Biochemist: The target is a YlxR domain-containing protein from Nocardiopsaceae, and the binder is a nanobody.

Target sequence: MRQRARLDASGRLSPVRTCVGCRSRAAQSDLVRLVVEDGVVTPDPTRRMPGRGAYLHSDPQCWESAERRKVWSRVFPVPAGGLDTSRVAARVAAASHVGVGQASR

Starting nanobody: EVQLVESGGGLVQPGGSLRLSCAASGFTFSSHWMSWVRQAPGKGLEWVATILVKGSFTDYVDSVKGRFTISRDNAKKSLYLQMNSLRAEDTAVYYCAKHPQSRGGEDSRGQGTLVTVSS

This is the structural model for those sequences.
């Protein structure tokens, strides 16, 4: 049986979800929920928006894997103009901390 | 070893332009998200702009939108920042930064290049 809950990064129990980028299972609270709103894949950090959700780690590798593998059309209905994923890219970029890291070694 | 070497900084008058360059080595440049960050005298680091691996998506802090353009040349392993309509508040050390690819990964930045905007 698959694990239905897992400790998140803060040590709290959370439902388990699969990241659409890396296909790994993770605590829901370690992922960003995504929904489609008017053809735009939209981050739903409070998880209150209606509709079918998909889940993604907020890191560049998972974003790039999802884009490369065209997962959005498998998980969301696709309107005639296609899906706009730019808001997800912006969310992942903001979550990727580059400010206080080490200088080049 | 990851190395990021910034260049192109200098003294410029308000309203002027500069083009910053960053030479990258020691990692697969074409597979990493890249950013410019800056640190004004006596202040913390501020994110300026990010560019994804394809170069088709860019994002900027509001204060530089319309004035700065981030770009990359994956064949030359180089990152650029075209800065136009410079203002005194743009005075800072500008750093080229490599995003980590995954959770727990290491970010890196270079030694920086100083941009001074003064009349």
């Amino acid at each position: 049986m698959r694990q239905r809950a897992r400790l998140d990064a803060s040590g709290r129990l959370s439902p388990v979800r699969t990241c659409v980028g890396c296909r790994s299972r993770a605590a829901q609270s370690d992922l960003v929920r995504l929904v489609v709103e008017d053809g735009v894949v939209t981050p739903d950090p409070t998880r209150r928006m209606p509709g079918r959700g998909a889940y993604l780690h907020s890191d560049p590798q998972c974003w790039e894997s999802a884009e490369r593998r065209k997962v959005w059309s498998r998980v969301f209905p696709v309107p005639a103009g296609g899906l706009d994923t730019s808001r997800v890219a912006a969310r992942v970029a903001a979550a990727s901390h580059v400010g206080v890291g080490q200088a080049s070694r | 070893e990851v190395q990021l070497v910034e260049s192109g900084g200098g003294l410029v008058q308000p309203g002027g332009s500069l083009r910053l360059s960053c030479a990258a080595s020691g990692f697969t440049f074409s597979s990493h998200w890249m950013s410019w960050v800056r640190q004004a005298p006596g202040k913390g680091l501020e994110w300026v702009a990010t560019i994804l691996v394809k170069g088709s998506f860019t994002d900027y802090v509001d204060s530089v939108k319309g004035r700065f353009t981030i770009s990359r040349d994956n064949a030359k392993k180089s990152l650029y920042l075209q800065m136009n309509s410079l203002r005194a508040e743009d005075t800072a050390v500008y750093y080229c930064a490599k995003h980590p690819q995954s959770r727990g990964g290491e970010d890196s930045r270079g030694q920086g290049t100083l941009v001074t905007v003064s009349s």

Where do they meet?

Structural biologist: On a patch of target helices and loops. The nanobody's Trp33, in CDR1, lies against target Pro60, Trp63, Glu64, Val92 and Ala93. CDR2 touches target Trp63, Glu64, Ala89 and Ala90, while CDR3 reaches target His57, Asp59, Gln61, Ser96 and Val98. Numbering is sequential along each chain, with no antibody scheme. All structures and outcomes here come from computational predictions assessed at the interface, not from measurements.

Biochemist: Let's compare each design with its parent sequence, the best nanobody up to that point. What is the verdict on W33H?

Structural biologist: Strongly detrimental, by prediction. Trp33 covers a broad surface and hydrogen-bonds to target Glu64. With histidine, the nanobody cannot be placed reliably. Histidine also offers a ring NH, but it is probably too small and polar to replace the indole's packing.

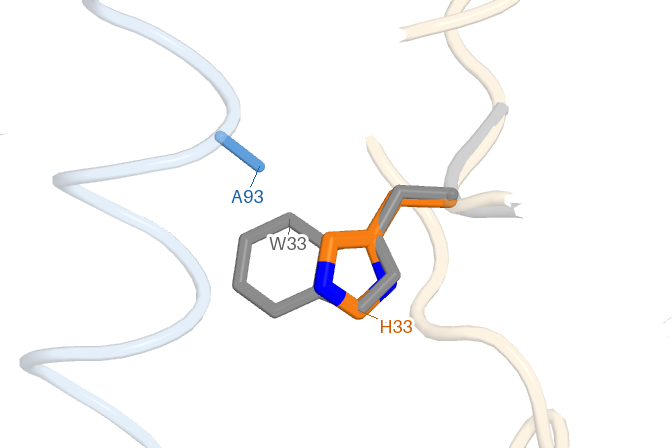
W33H near target Ala93, with the parent overlaid on the new pose; close-ups show old side chains in gray, new ones in orange and target residues in blue. Each close-up shows one of several predicted models, with close polar atoms joined by dashes; a bond that most other predictions lack is treated as absent in the text.

Biochemist: Would you expect R103Y to destabilise the complex?

Structural biologist: Yes, severely, the prediction suggests. The nanobody's Arg103 forms a salt bridge with target Asp59, and both rests against and hydrogen-bonds to target His57. Tyrosine yields no trustworthy pose, plausibly because a rigid, neutral ring is a poor substitute for a flexible cation beside that aspartate.

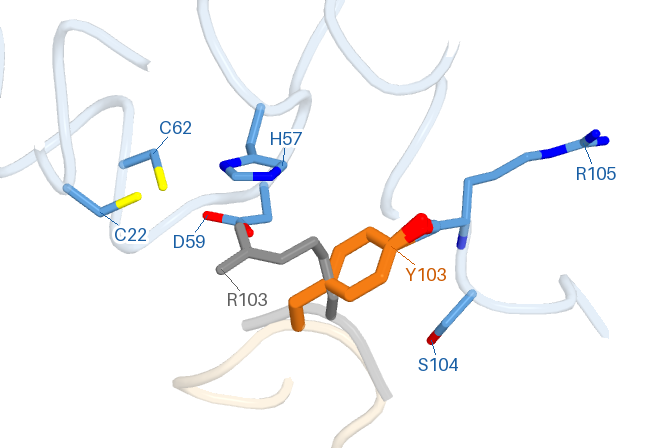
R103Y with target His57, Asp59 and neighbouring residues.

Biochemist: I'm curious whether K98Y leaves the target bound more firmly.

Structural biologist: No, it is predicted to be held far less firmly. The nanobody's Lys98 only grazes target Val98, yet the mutant has no dependable binding mode. The contacts don't explain this; perhaps lysine supports the base of CDR3.

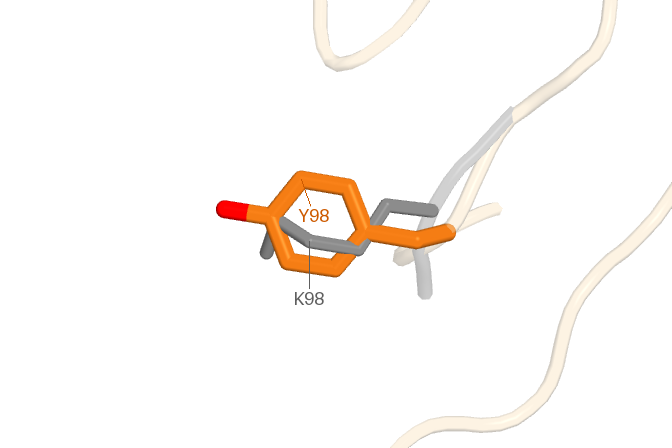
K98Y, with the parent overlaid on the new pose.

Biochemist: How would you classify S108P: affinity-enhancing, affinity-reducing or neutral?

Structural biologist: Affinity-reducing, as modelled. Neither residue touches the target consistently, but the nanobody shifts. Its Trp47 meets target His97, while its His99 leaves target Val98. Proline's constrained backbone may alter how CDR3 sits.

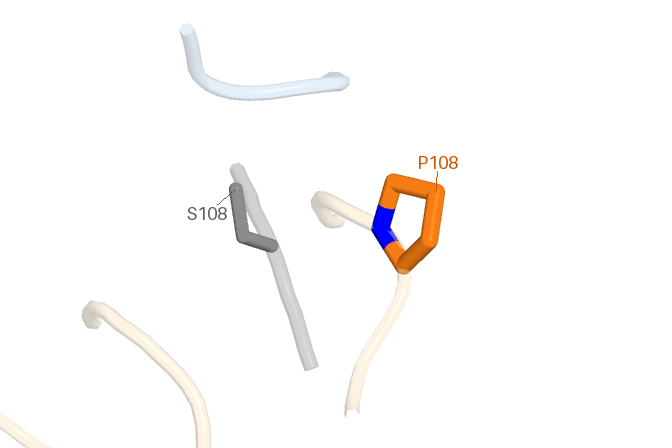
S108P, with the parent superimposed on the new pose.

Biochemist: After P100L, does the nanobody bind more or less avidly?

Structural biologist: Less avidly, the prediction says. Both residues merely brush the target, and the losses fall on their neighbours. Nanobody Gln101 loses its backbone hydrogen bond to target Gln61, and nanobody His99 and Arg103 stop packing against target Val98 and Asp59, respectively. I infer that this proline holds the loop in shape.

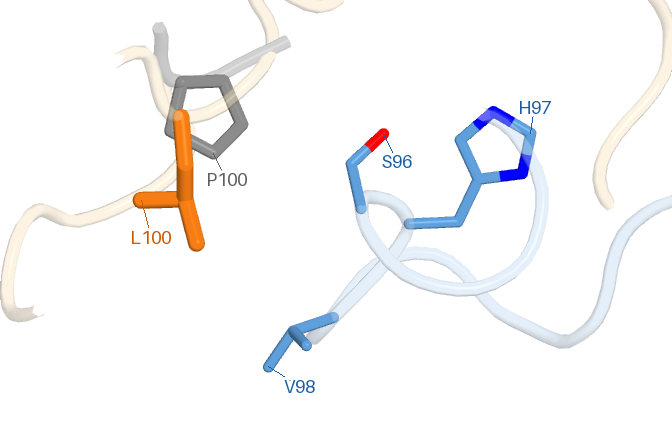
P100L with target Ser96, His97 and Val98.

Biochemist: Your verdict on R103S?

Structural biologist: Predicted to be detrimental. Serine hydrogen-bonds to target Asp59 through both side chain and backbone, but gives up the salt bridge and the contacts with target His57. Elsewhere, nanobody Trp47 gains target His97 and nanobody His99 loses target Val98. Keeping a polar link to the aspartate may be why serine costs less than tyrosine. The starting nanobody is still the parent sequence.

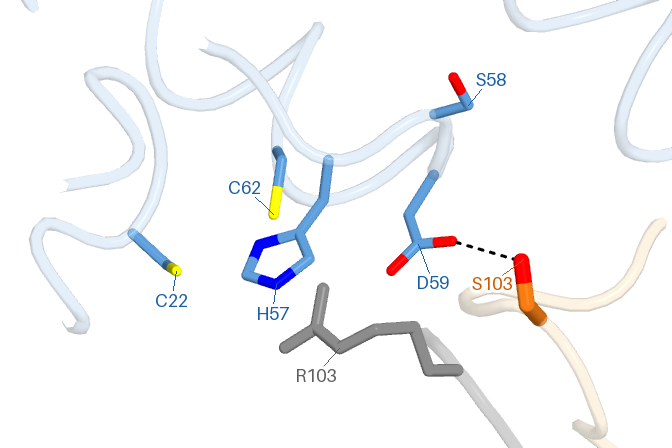
R103S with target His57, Ser58, Asp59 and nearby cysteines.

Biochemist: Would you expect D107Y/S108M to destabilise the complex?

Structural biologist: No, the modelled complex is stabilised, and this becomes the parent sequence. Where nanobody Asp107 touches only target Val98, tyrosine lies against target Ser96, Gly99, Val100 and Ala103, and pairs its backbone with that of target Ser104. Nanobody Met108 just skims the target's tail.

The pose moves as well. Nanobody Leu45 and Trp47 meet target Gly101 and His97, and nanobody Arg109 hydrogen-bonds to the backbone of target Ala103. Nanobody His99 loses its hydrogen bond to target Ser96 and its packing with target Val98. An aromatic ring plausibly gives this loop more surface to settle on, but neither mutation appears alone, so the credit belongs to the pair.

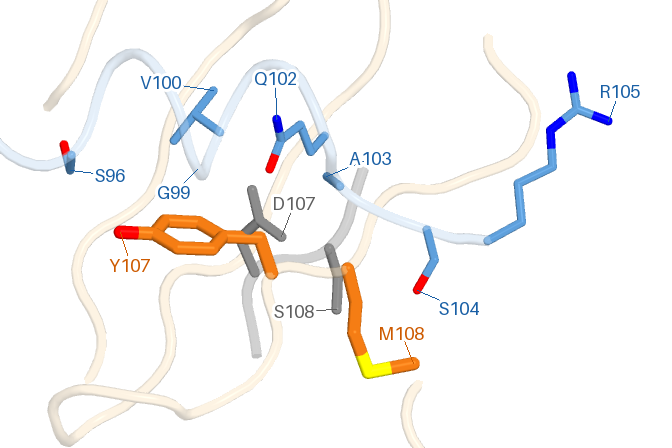
D107Y/S108M with target Ser96, Gly99, Val100 and Gln102 through Arg105.

Biochemist: I'd like to know whether H99L holds the target more firmly than that parent does.

Structural biologist: Yes, more firmly by prediction, so it is carried forward. In this parent, nanobody His99 hardly reaches the target, whereas leucine nestles against target Ser96 and His97. The pose adjusts: nanobody Ser35 hydrogen-bonds to target His97, and nanobody Phe57 and Pro100 pick up target Ser86 and Ser96. Nanobody Leu45, Trp47 and Tyr107 each give up some packing. A nonpolar side chain seems to fit this spot better, though the gain may be spread across the rearranged interface.

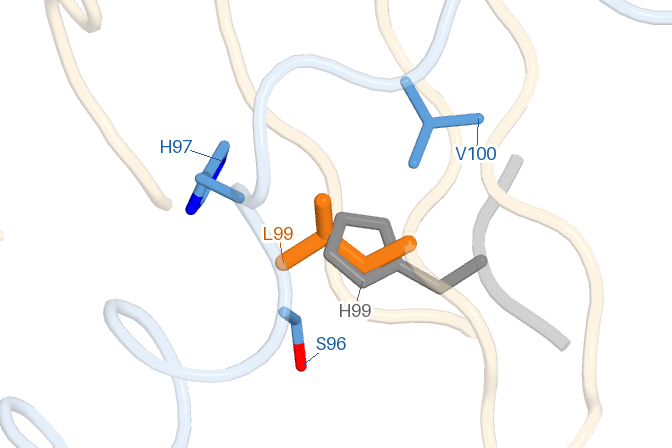
H99L with target Ser96, His97 and Val100.

Biochemist: Is W33M affinity-enhancing, affinity-reducing or neutral?

Structural biologist: Sharply affinity-reducing, as computed. Nanobody Trp33 now touches target Ala89 along with its original partners, and methionine gives no credible pose. It is hydrophobic but lacks the flat ring and the hydrogen-bond donor for target Glu64. Taken with histidine, this suggests the site needs the whole indole.

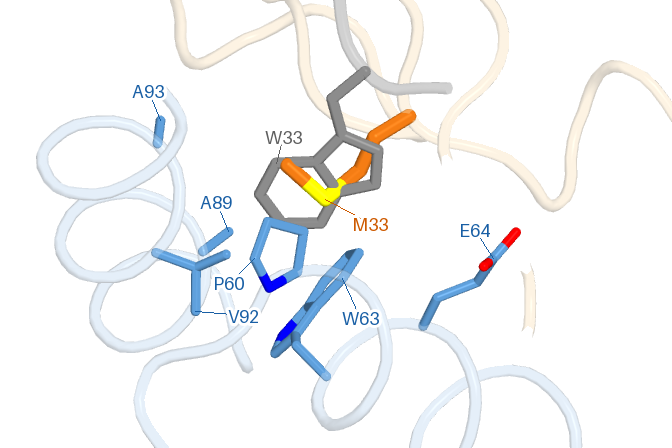
W33M with target Pro60, Trp63, Glu64, Ala89, Val92 and Ala93.

Biochemist: With L52N, is binding more or less avid?

Structural biologist: More avid in the model, and the mutation joins the parent sequence. The nanobody trades Leu52's packing against target Trp63 for a hydrogen bond from Asn52 to target Glu64. The backbone of its Val53 now bonds to that glutamate too. Farther off, target Asp59 gains packing from nanobody Ser102 and a backbone hydrogen bond from nanobody Arg103. Beside a carboxylate, an amide donor appears more useful than a greasy contact.

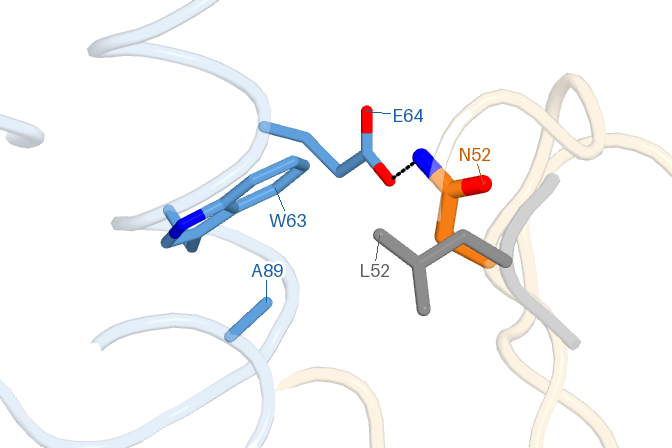
L52N with target Trp63, Glu64 and Ala89.

Biochemist: And the verdict on V53T?

Structural biologist: About neutral in the prediction, so valine stays. The similarly shaped threonine keeps the packing and backbone bond to target Glu64 and adds a side-chain hydrogen bond. Meanwhile, a backbone bond between nanobody Leu45 and target Gly101 disappears. These may cancel, or the glutamate may already have enough partners.

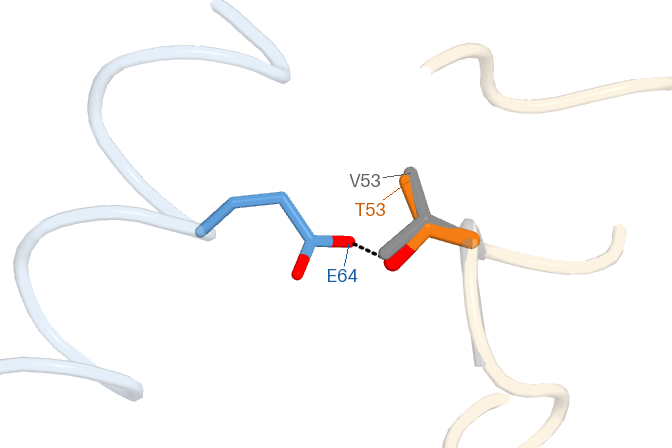
V53T with target Glu64.

Biochemist: Would F57L/R103P destabilise the complex?

Structural biologist: Yes, a large destabilisation is predicted. In the parent, nanobody Phe57 covers target Ser86, Ala89 and Ala90, while nanobody Arg103 holds target Asp59. The double mutant finds no convincing pose. Leucine removes an aromatic face, and proline removes both a charge and a backbone NH, but this design cannot separate their effects.

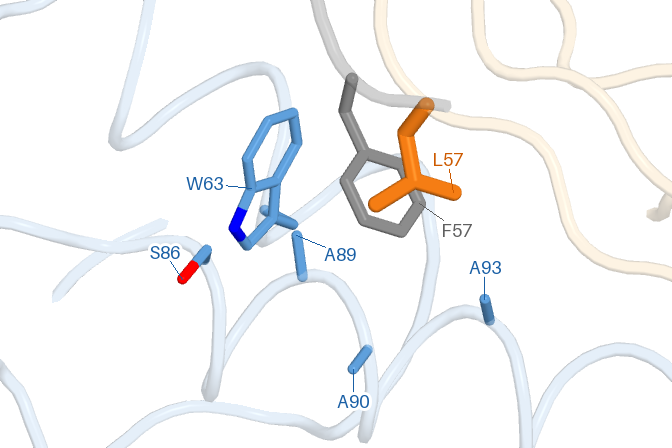
F57L from the F57L/R103P design, with target Trp63, Ser86, Ala89, Ala90 and Ala93.

Biochemist: I wonder whether W33Y/Y107F leaves the target bound more firmly.

Structural biologist: No, far less firmly, according to the model. No reliable pose emerges. Tyrosine may be unable to reproduce nanobody Trp33's reach and bonding geometry, and phenylalanine removes the hydroxyl from nanobody Tyr107, which by now rests on target His97 and Val100. The other Trp33 replacements make me suspect that position, but either mutation could contribute.

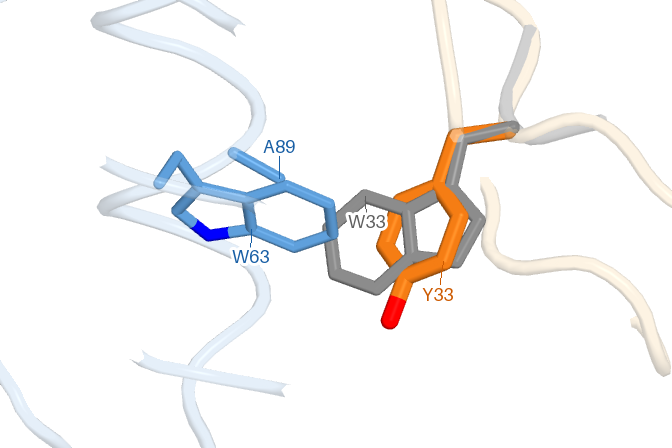
W33Y from the W33Y/Y107F design, with target Trp63 and Ala89 and the parent overlaid on the new pose.

Biochemist: How would you classify F57L alone?

Structural biologist: Strongly affinity-reducing, by prediction. Leucine still touches target Ser86 and Ala89, and swaps target Ala90 for Trp63. That modest change doesn't account for so large a drop, though a flat ring may cover the helix more snugly than a branched chain. This mutation is evidently costly even without R103P.

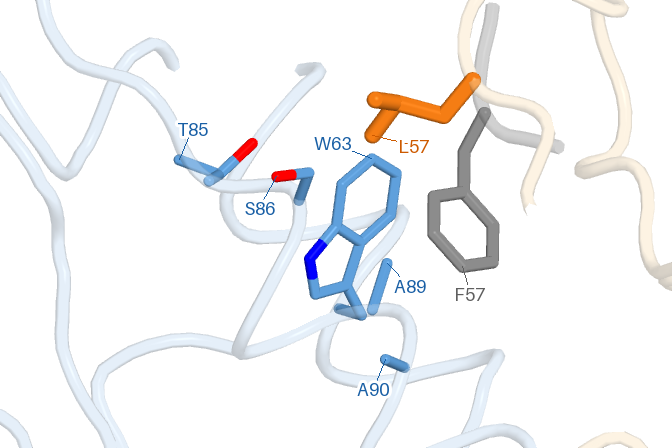
F57L with target Trp63, Thr85, Ser86, Ala89 and Ala90.

Biochemist: After L99E, does the nanobody bind more or less avidly?

Structural biologist: It is expected to bind much less avidly. Nanobody Leu99 sits against target Ser96 and His97, and with glutamate the placement becomes uncertain. Burying a charge there is probably expensive, which fits leucine also outranking the polar histidine.

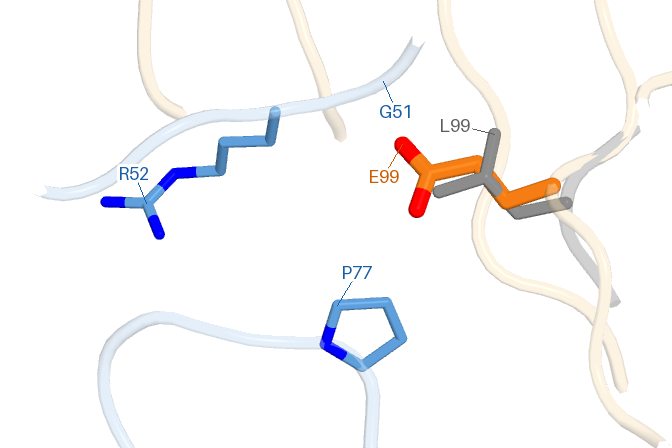
L99E with target Gly51, Arg52 and Pro77, and the parent overlaid on the new pose.

Biochemist: What is the verdict on S35N?

Structural biologist: Detrimental, as modelled. Nanobody Ser35 both touches and hydrogen-bonds to target His97, whereas asparagine makes only glancing contact. Nanobody Leu99, Pro100 and Ser102 also lose their packing against target His97, Ser96 and Asp59, respectively. The larger amide may not fit where a hydroxyl does.

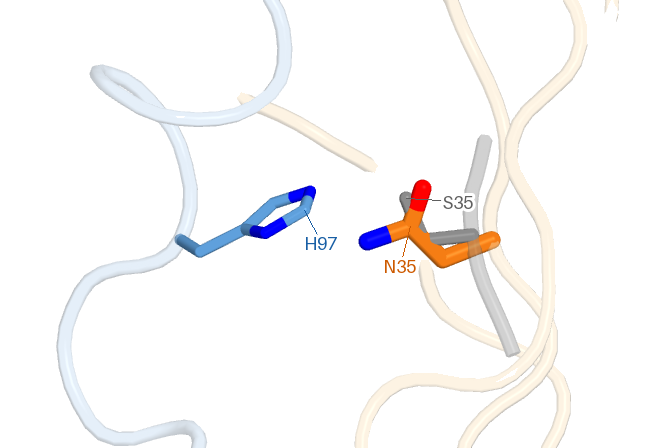
S35N with target His97.

Biochemist: Which design is best overall?

Structural biologist: The one carrying L52N/H99L/D107Y/S108M. It ranks far above the start and has a confidently predicted interface, though whether it really binds is unknown.

Its sequence: EVQLVESGGGLVQPGGSLRLSCAASGFTFSSHWMSWVRQAPGKGLEWVATINVKGSFTDYVDSVKGRFTISRDNAKKSLYLQMNSLRAEDTAVYYCAKLPQSRGGEYMRGQGTLVTVSS

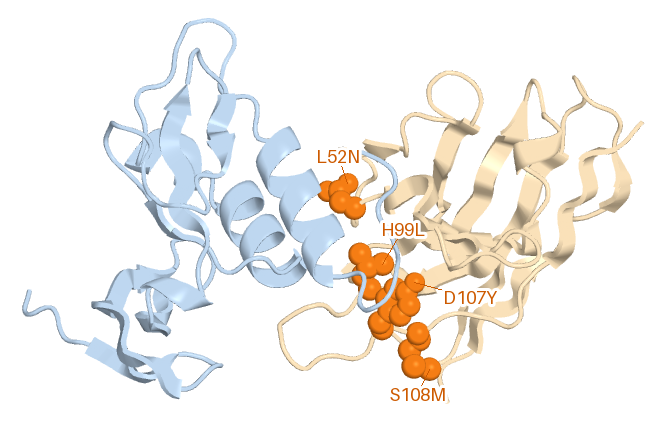
The whole final complex, with the target in pale blue, the nanobody in pale orange and the side chains of L52N/H99L/D107Y/S108M as orange spheres.

Biochemist: So what does this target want from a binder?

Structural biologist: The predictions favor broad aromatic side chains against the target's helices, namely nanobody Trp33 and Phe57. They favor polar partners for its acids: nanobody Asn52 for target Glu64, and positively charged nanobody Arg103 for target Asp59. Valine and threonine serve about equally at nanobody position 53. Around target Ser96, His97 and Val100, the preferred nanobody has a small hydroxyl at Ser35, a nonpolar Leu99, and Tyr107 together with Met108.

They also favor keeping nanobody Lys98 and Pro100, which may shape CDR3 despite limited contact. The changes to avoid in the nanobody are smaller side chains at 33 or 57, losing the charge at 103, an acid at 99, a bulkier amide at 35 and proline at 108.